Mutants of a minibinder against a Planctomycetota oxidoreductase-like protein

The target is a Gfo/Idh/MocA-like oxidoreductase N-terminal domain-containing protein from Planctomycetota.

Target sequence: MSKGKLKTAILGLNDRGRLLLEAAGRVDCFQIHAVADKDANLAESIAGECGCAAYDDYRQLVIQNDLDCLLVAEAMHSCEEYVRVAMKKGFNVLKLPPGARDFEEAAEFVRLGEEQDIQFAIANPSRFAQSFLALRRFLDEGRIEDVFLITAFCNTGGHEPPGWQGDPRLAGGGVLIHDCYRMIDQIVSNFGMPEQVYSLSTNKARDKQQRLYLTEDTSVVTMKFSGAAIGNLIASRRAGIGPAQESLRLYGQERTLVVNDKELILCDGLGRQIEHLRSDDSRQLCMSEMLKDFARSVLSPEQNRLCSSGRENLTDMAVIESAYLSARTGFPEEPGRILQMASLTAEEQASA

Starting binder sequence: PDYSEKGLKRAIKNAPADAAIRQLHKVLLIAQEKTDDIEILLKIYRLRKVLVSAFDIPDEKAKRAALRKALKEIAKVQRRVN

Predicted complex (target, then binder):
Amino acid sequence: MSKGKLKTAILGLNDRGRLLLEAAGRVDCFQIHAVADKDANLAESIAGECGCAAYDDYRQLVIQNDLDCLLVAEAMHSCEEYVRVAMKKGFNVLKLPPGARDFEEAAEFVRLGEEQDIQFAIANPSRFAQSFLALRRFLDEGRIEDVFLITAFCNTGGHEPPGWQGDPRLAGGGVLIHDCYRMIDQIVSNFGMPEQVYSLSTNKARDKQQRLYLTEDTSVVTMKFSGAAIGNLIASRRAGIGPAQESLRLYGQERTLVVNDKELILCDGLGRQIEHLRSDDSRQLCMSEMLKDFARSVLSPEQNRLCSSGRENLTDMAVIESAYLSARTGFPEEPGRILQMASLTAEEQASA
Amino acid sequence: PDYSEKGLKRAIKNAPADAAIRQLHKVLLIAQEKTDDIEILLKIYRLRKVLVSAFDIPDEKAKRAALRKALKEIAKVQRRVN
């Protein structure tokens, strides 16, 4: 039945944007109406494949259409104005992380979405990966208890970021906010906001073209949680050999757990594997499940709570902001003091 | 350390500039712990962002001028939380 489908557009057709489009096409409740990219030839080509309209002007995409949903893969510095217009027109929005360049901008978008009574999601497809779903289940069932140490590693495998990510005015930050957001999200969503963050950062690693970046290429973030647990996150564009690597490790009194997008391994105190769960789901499948969650929250908000809302993601942004402040000042930071600002009205934020 | 406005002016004048920036940050962190007023917390956050940007000012004289300007606002924050 063609009625009741969500009229949807994709803004930005980079590699992740095309994956998002492909995943959305597999979800029955989306009707792909338009796609947009600043590269007009790319937009026309992909629109031809999808049988939809092509735009090379983001303003025209948003102004000329009455959409149910806008899926945003474009960097915020290129599209923030048009995301605001979309929200004011009542479009539901899902954006690939980061949702904003800093905490204050993130809080502004969250507030606007709430004022317009729309769904605003930050895309965290790893929350739908079978390995991370199993992590949530294992924690809830007490399969690992008394976690006292949480470690995370995020290495991008030496791939060069887009040039704009070297400029903090455009990017907000470097590897932590752009490449390692999903690991911060996994830590925060499973263990809550750390009470205290201390971090060190560097931008001293050179790329092959010897370009100078003003944003961090490597960050070490230490976290203290409300219980006895402490943790760290090591994020780097320059550490490691070979392909990108990510892992999250939990150390409990009697057990250890290791998880990434592909697997979860639970070990006893002697290092023997108690359980090994492999995930055979693709990034596309995880994105499709994420998009089904988003669609259900749009279609039936009374019955379906959005899994990864913009408001929930403010905690991630508070942690990231705290890490950046700590790295520059040399002081420990408290993300809770930053998160308190999320309760400001638009007028209070504008006047401060 | 003398965290009064007069003491901070002396630090801005006489200490290495980056050390003065960190001292001003410390004053703001102390102020942050004295209040739950969200409007004041936002002012503190914005002032701390200004101080972080000051690390990157290459001209030493311009850097210290930015710190003196920030101190005027920091002193207002100190008065509001005491």
């Amino acid at each position: 039945m063609s009625k009741g489908k969500l009229k949807t557009a994709i803004l930005g057709l980079n590699d992740r944007g095309r994956l998002l489009l492909e995943a959305a096409g597999r979800v029955d409740c989306f009707q792909i109406h338009a796609v947009a990219d600043k590269d007009a030839n790319l937009a026309e080509s992909i629109a031809g494949e999808c049988g939809c309209a092509a735009y090379d002007d983001y303003r025209q995409l948003v102004i000329q259409n009455d959409l149910d949903c806008l899926l945003v893969a474009e960097a915020m510095h290129s599209c923030e104005e048009y995301v605001r217009v979309a929200m004011k027109k009542g479009f539901n929005v899902l954006k690939l992380p980061p949702g904003a360049r800093d905490f204050e901008e993130a809080a502004e978008f969250v507030r606007l979405g709430e004022e317009q009574d729309i769904q605003f999601a930050i895309a965290n497809p790893s929350r739908f990966a079978q390995s991370f779903l199993a992590l949530r289940r294992f924690l809830d069932e007490g399969r690992i208890e008394d976690v006292f140490l949480i470690t995370a590693f995020c290495n991008t495998g030496g791939h060069e970021p887009p040039g704009w990510q070297g400029d903090p005015r455009l990017a907000g930050g470097g590897v932590l906010i752009h490449d390692c957001y999903r690991m911060i999200d996994q830590i925060v969503s499973n263990f809550g906001m750390p009470e205290q963050v201390y971090s060190l950062s560097t931008n001293k690693a050179r790329d092959k073209q010897q370009r100078l970046y003003l944003t961090e290429d490597t960050s070490v973030v230490t976290m203290k949680f409300s219980g006895a647990a402490i943790g760290n996150l090591i994020a780097s564009r320059r550490a490691g050999i070979g392909p990108a690597q990510e892992s999250l490790r939990l150390y409990g009194q009697e057990r250890t757990l290791v998880v990434n997008d592909k697997e979860l391994i639970l070990c006893d105190g002697l290092g023997r594997q108690i359980e090994h769960l492999r995930s055979d789901d693709s990034r596309q499948l995880c994105m499709s499940e994420m998009l089904k969650d988003f669609a259900r929250s749009v279609l039936s908000p009374e019955q379906n709570r959005l899994c990864s809302s913009g408001r929930e993601n403010l905690t991630d942004m508070a942690v990231i902001e705290s890490a950046y402040l700590s790295a520059r000042t040399g002081f420990p930071e408290e993300p809770g003091r930053i998160l308190q600002m999320a309760s400001l009205t638009a007028e209070e934020q504008a006047s401060a | 350390p003398d965290y009064s406005e007069k003491g901070l002016k002396r630090a801005i004048k006489n200490a290495p500039a980056d050390a003065a920036i960190r001292q001003l940050h410390k004053v703001l962190l102390i102020a942050q712990e004295k209040t739950d007023d969200i409007e004041i917390l936002l002012k503190i956050y914005r002032l701390r962002k200004v101080l972080v940007s000051a690390f990157d000012i290459p001209d030493e004289k311009a850097k210290r001028a930015a710190l003196r300007k920030a101190l005027k606002e920091i002193a207002k924050v100190q008065r509001r939380v005491n």

All structures and effects reported here are predictions from a structural model, plausible but not confirmed by measurement.

1. The first mutant has valine in place of Ala66, a residue in binder helix 4 with no steady target contact. The calculation favors it over the starting design, and it becomes the running best. Val66 also stays off the target, although binder Asp36 gains a hydrogen bond to target Gln340, and binder Leu42 and Tyr45 now meet target Glu104 and Phe103, respectively. The benefit is presumably indirect.

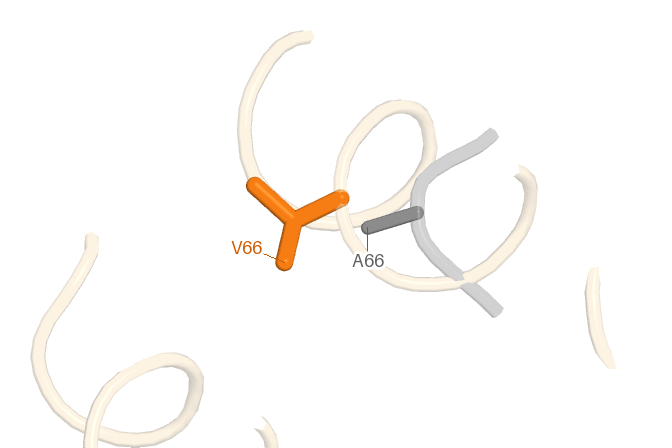
Valine (orange) in place of Ala66 (gray), with no target residue (blue in other close-ups) near enough to draw. Each close-up shows one of several predicted models, with close polar atoms joined by dashes; only those that persist from model to model count as bonds in the text.

2. Binder helix 3 receives serine in place of Ile38, tyrosine in place of Arg46 and glutamate in place of Val52. Ile38 touches target Gln340, Leu344 and Glu348, and Val52 rests against target Arg328. Arg46 forms a salt bridge with target Glu104 and hydrogen bonds to the target backbone at Gln349 and Ala352. The mutant is predicted to bind more weakly than the running best and is dropped. Ser38 retains only Leu344, Tyr46 merely grazes the target, and Glu52 lies against target Leu325, close to the acidic Glu321. Binder Gln32, Thr35 and Asp36 lose their polar links to target Arg337. The missing arginine and the new charge repulsion are plausible causes, but neither is isolated.

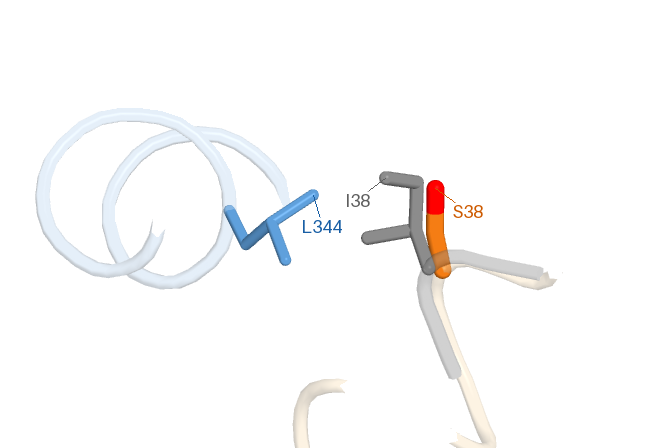
Serine in place of Ile38 beside target Leu344, with the old binder laid onto the new pose.

3. This mutant carries lysine in place of Glu33, in helix 2, and proline in place of Ile38. Glu33 sits near the like-charged target Glu334, while Ile38 contacts target Gln340, Leu344 and Glu348. The pair is predicted to stabilize the complex, and both mutations are carried forward. Lys33 forms a salt bridge with Glu334, and Pro38 keeps the Leu344 contact. Turning repulsion into attraction probably helps, and proline often suits the start of a helix, though their shares cannot be separated.

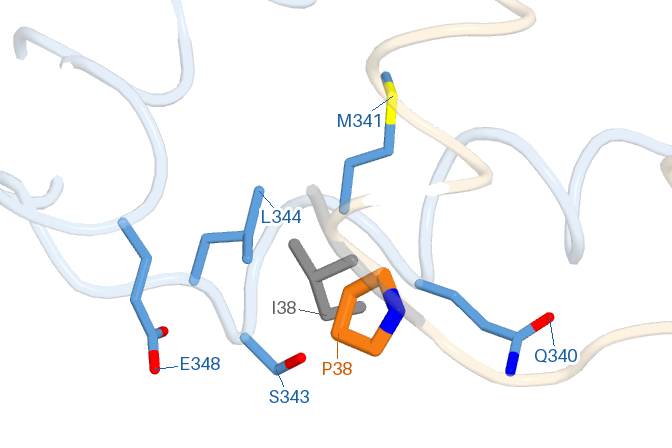
Proline in place of Ile38, with target Gln340, Met341, Leu344 and Glu348.

4. The next mutations are proline in place of Leu29, phenylalanine in place of Leu42 and alanine in place of Lys49. Leu29, in helix 2, lies against target Phe331. In helix 3, Leu42 nestles among target Glu104, Met341, Leu344, Gln349 and Ala352, and Lys49 pairs with target Asp102 and Glu321. The combination is predicted to be severely damaging and is discarded. The model cannot place this binder reliably, so its contacts are unknown. Proline may disrupt helix 2, phenylalanine may crowd its site, and alanine cannot form salt bridges.

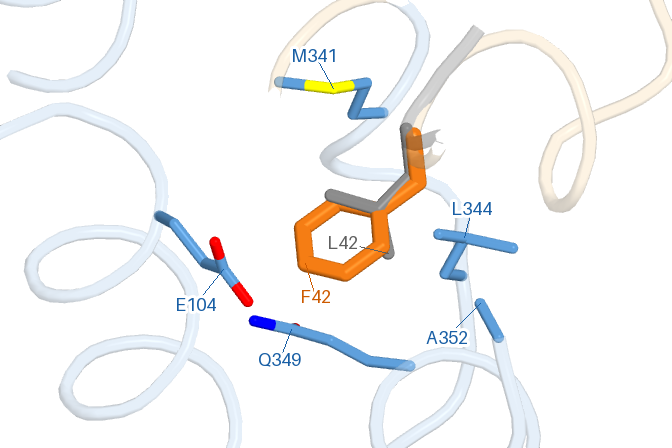
Phenylalanine in place of Leu42, laid onto the earlier design's pose among target Glu104, Met341, Leu344, Gln349 and Ala352.

5. Helix 3 takes tryptophan in place of both Glu39 and Tyr45. Glu39 touches target Leu344 and the like-charged Glu348. Tyr45 contacts target Glu104 and Met341 and hydrogen-bonds to Glu321. By the score, the mutant is inferior to the running best, which stands. Trp39 leans on Glu348, while Trp45 hydrogen-bonds to Glu104 instead and touches target Leu325, Ile338 and Met341. The binder shifts, and helix 2 loses contacts with target Phe331, Glu334 and Arg337. The larger rings may not fit the original pose.

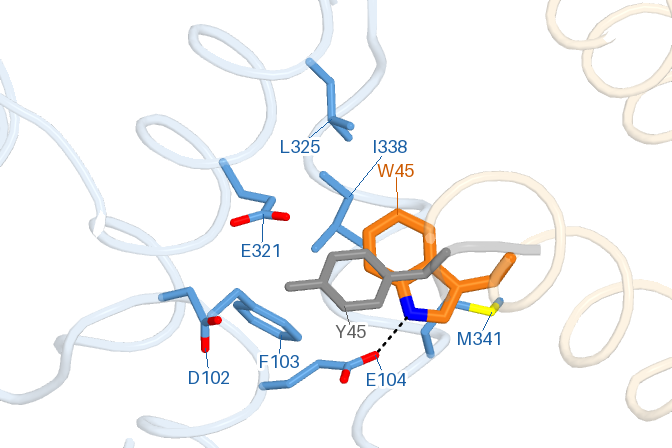
Tryptophan in place of Tyr45, with target Glu104, Glu321, Leu325, Ile338 and Met341.

6. Arginine in place of Tyr45 is combined with glycine in place of Lys49. Both original residues engage target Glu321, the tyrosine by a hydrogen bond and the lysine by a salt bridge, and Lys49 also pairs with target Asp102. The calculation strongly disfavors this mutant, and it is set aside. No dependable binding arrangement emerges. Arginine apparently cannot make up for what is removed at this acidic patch, and glycine may also loosen the helix.

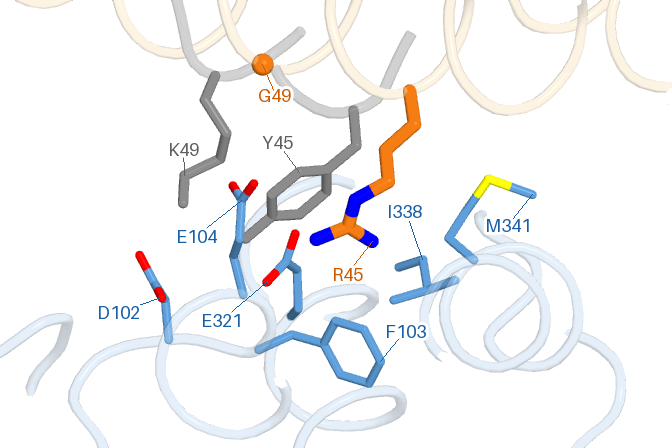
Arginine in place of Tyr45 and glycine in place of Lys49, with target Asp102, Phe103, Glu104 and Glu321.

7. The sole mutation is tyrosine in place of Gln32, a helix 2 residue that lies against target Arg337 and shares a backbone hydrogen bond with it. Weaker binding is predicted than for the running best, so glutamine stays. Tyr32 preserves both interactions, but neighboring Lys33 loses its salt bridge to target Glu334. The ring may disturb its surroundings, although its own contacts do not explain the result.

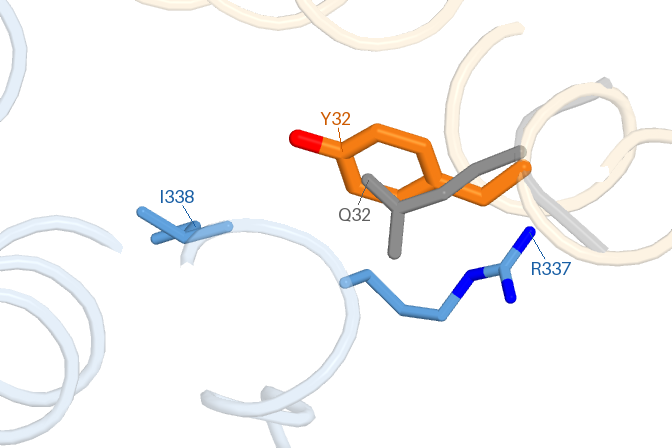
Tyrosine in place of Gln32, with target Arg337 and Ile338.

8. Tyrosine in place of Gln32 now accompanies serine in place of Pro38 and aspartate in place of Val52. The original residues touch target Arg337, Leu344 and Arg328, respectively. Together the mutations are predicted to destabilize the complex, and none is kept. Asp52 touches target Leu325 and gains a salt bridge and a backbone hydrogen bond with Arg328. However, the pose shifts, Ser38 only skims the target, and binder positions 32, 35 and 36 lose their polar links to Arg337. A new salt bridge seemingly does not offset a poorer overall fit.

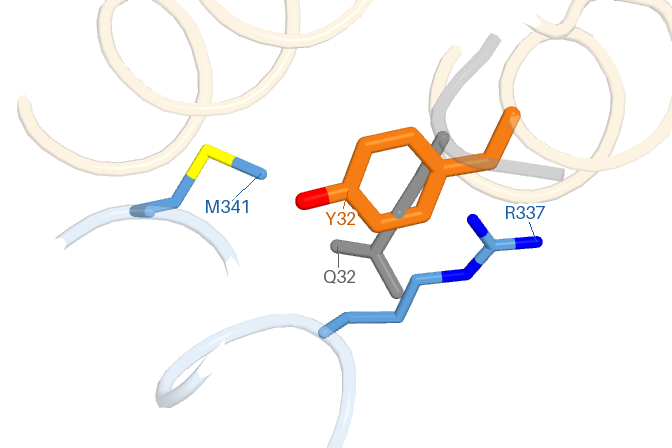
Tyrosine in place of Gln32, with target Arg337 and Met341.

9. This mutant has alanine in place of Val27, alanine in place of Glu39 and lysine in place of Arg48. Val27, in helix 2, has no steady target contact. In helix 3, Glu39 touches target Leu344 and Glu348, and Arg48 touches target Leu325 and pairs with Glu333. The set is predicted to be advantageous, and the mutant becomes the running best. Lys48 keeps the arginine's contacts, Ala39 just brushes Leu344, and Ala27 remains off the interface. Binder His25 trades its contact with target Phe331 for a hydrogen bond to Glu333, and binder Tyr45 reaches target Ile338. Relief of the repulsion with Glu348 may contribute, but no single mutation can be credited.

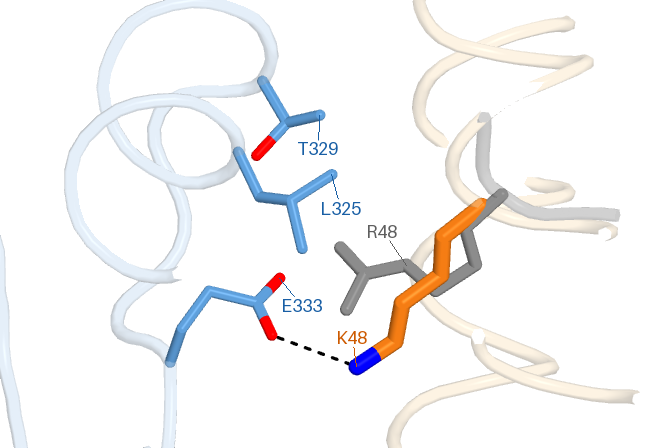
Lysine in place of Arg48, with target Leu325, Thr329 and Glu333.

10. Valine in place of Arg22, in helix 2, is paired with alanine in place of Pro38. Arg22 rests on target Phe331, and Pro38 on target Leu344. The mutations are predicted to be tolerated without clear gain, leaving the running best unchanged. Each new residue keeps its predecessor's contact, and binder His25 regains Phe331. A modest nonpolar surface appears sufficient at both positions.

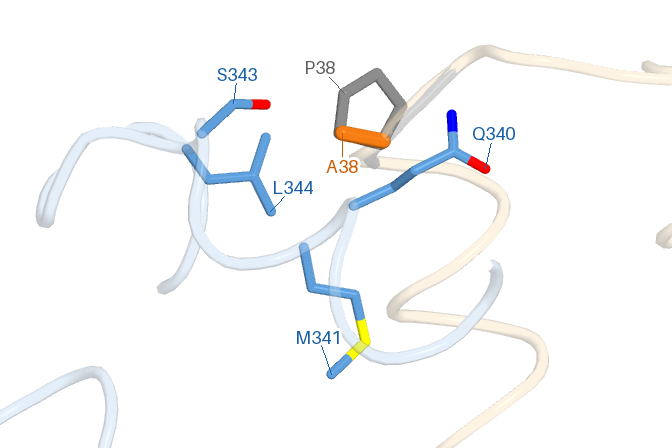
Alanine in place of Pro38, with target Gln340, Met341, Ser343 and Leu344.

11. Lysine in place of Leu42 alters a side chain that contacts target Met341, Leu344, Gln349 and Ala352. The calculation neither favors nor disfavors it, and leucine is retained. Lys42 still lies against Met341 and Leu344, probably because its hydrocarbon stem can stand in for leucine. Binder Arg46 loses its hydrogen bonds to the target backbone, while binder Asp36 gains a backbone hydrogen bond with target Gln340.

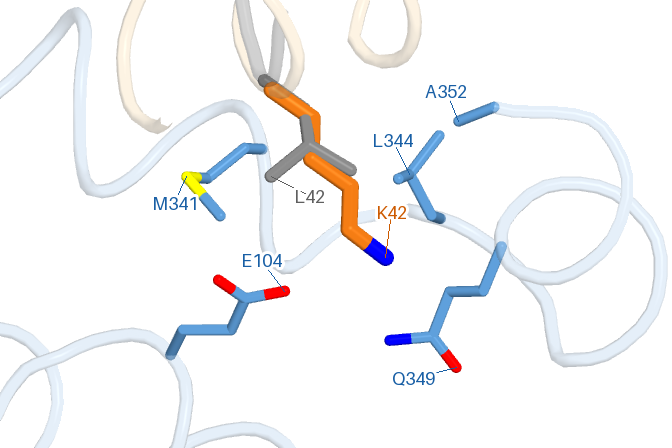
Lysine in place of Leu42, with target Glu104, Met341, Leu344, Gln349 and Ala352.

12. Helix 1 receives arginine in place of Ala11, which has no steady contact with the target. The mutant is level with the running best by the score and is not adopted. Arg11 finds no lasting partner on the target either, which likely explains the result. At target Phe331, binder His25 gains contact as Arg22 loses it.

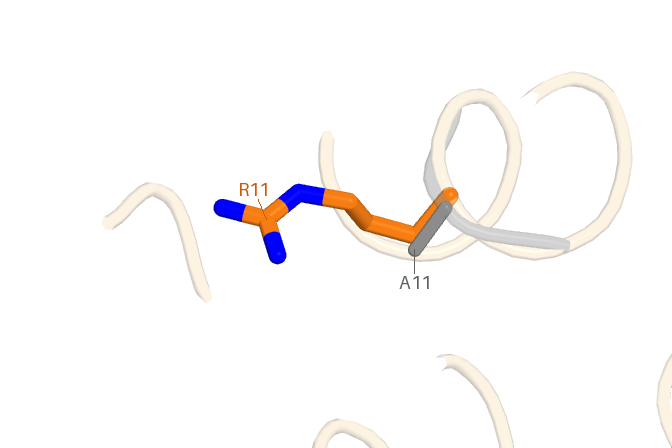
Arginine in place of Ala11, with no target residue near enough to draw.

13. Glutamate in place of Lys26 reverses the charge of a helix 2 residue lying against target Phe331. Predicted binding is essentially unchanged, and the running best stands. Glu26 holds the same contact, and binder His25 also meets the ring. This suggests that the carbon portion of the side chain matters more here than its charge.

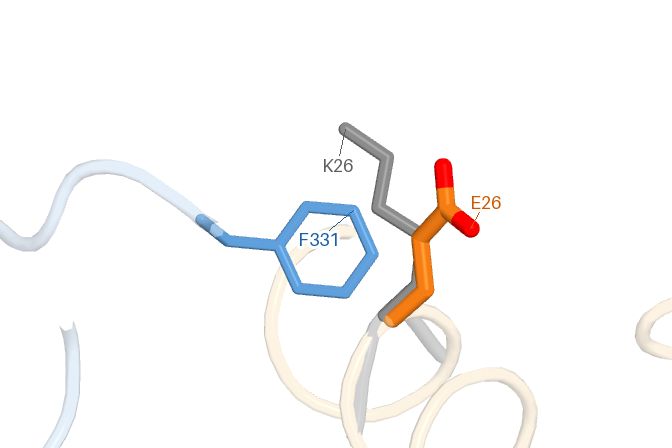
Glutamate in place of Lys26, with target Phe331.

14. The mutations are leucine in place of Arg22, arginine in place of Asp36 and isoleucine in place of Phe55. Arg22 touches target Phe331, the loop residue Asp36 pairs with target Arg337, and Phe55, in helix 3, lies against target Arg328. The combination is predicted to be neutral and is not carried forward. Leu22 contacts target Thr329 as well as Phe331, and Ile55 stays on Arg328. Arg36 only grazes target Gln340, and Arg337 loses both the salt bridge and its hydrogen bond with binder Gln32. Either these links are dispensable or the added packing compensates for them.

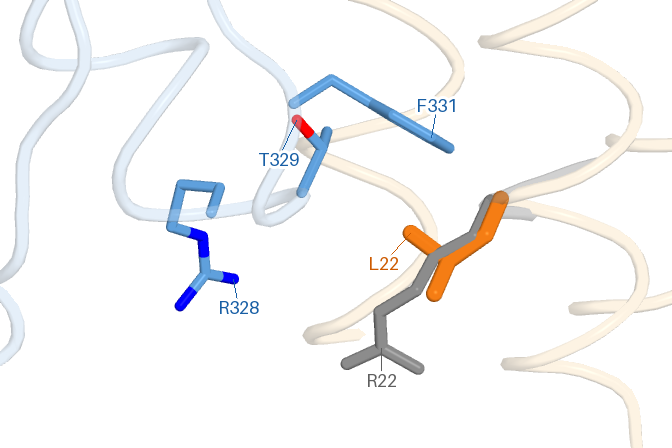
Leucine in place of Arg22, with target Arg328, Thr329 and Phe331.

The best design overall is mutant 9, which is far superior to the start by the score and has a confidently modelled interface. It differs from the start by carrying Ala27, Lys33, Pro38, Ala39, Lys48 and Val66.

Final binder sequence: PDYSEKGLKRAIKNAPADAAIRQLHKALLIAQKKTDDPAILLKIYRLKKVLVSAFDIPDEKAKRAVLRKALKEIAKVQRRVN

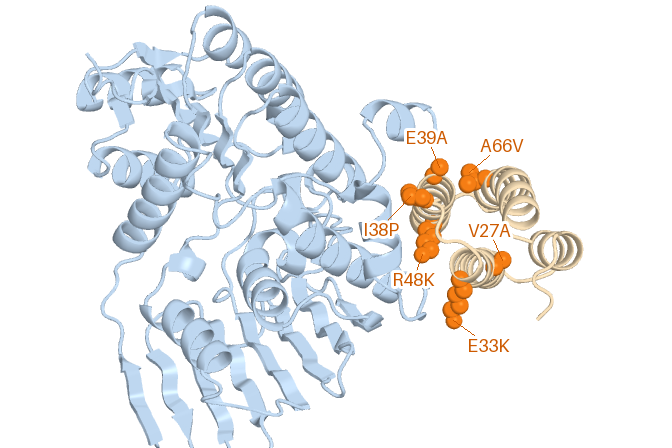
The final complex, with the target pale blue, the binder pale orange and side chains that differ from the start as orange spheres.

The predictions favor a binder whose helix 3 presents positive charge to the target's acidic residues: Arg46 to Glu104, Lys48 to Glu333, and Lys49 to Asp102 and Glu321. They also favor tyrosine at binder position 45, which hydrogen-bonds to target Glu321 while touching Phe103, Ile338 and Met341. Near target Leu344, proline or alanine suits position 38, and leucine or lysine suits position 42. Target Arg328 is met by binder Val52, Asp56 and a hydrophobic residue at 55. In helix 2, Leu29 covers target Phe331, positions 22 and 26 tolerate varied side chains that reach the same ring, and glutamine is preferred to tyrosine at 32.

Mostly on the evidence of combined mutations, the predictions argue against acidic residues at binder positions 33, 39 and 52, serine at 38, proline at 29, and replacement of Tyr45 or Arg46. Loss of Lys49 is common to both of the most strongly disfavored mutants.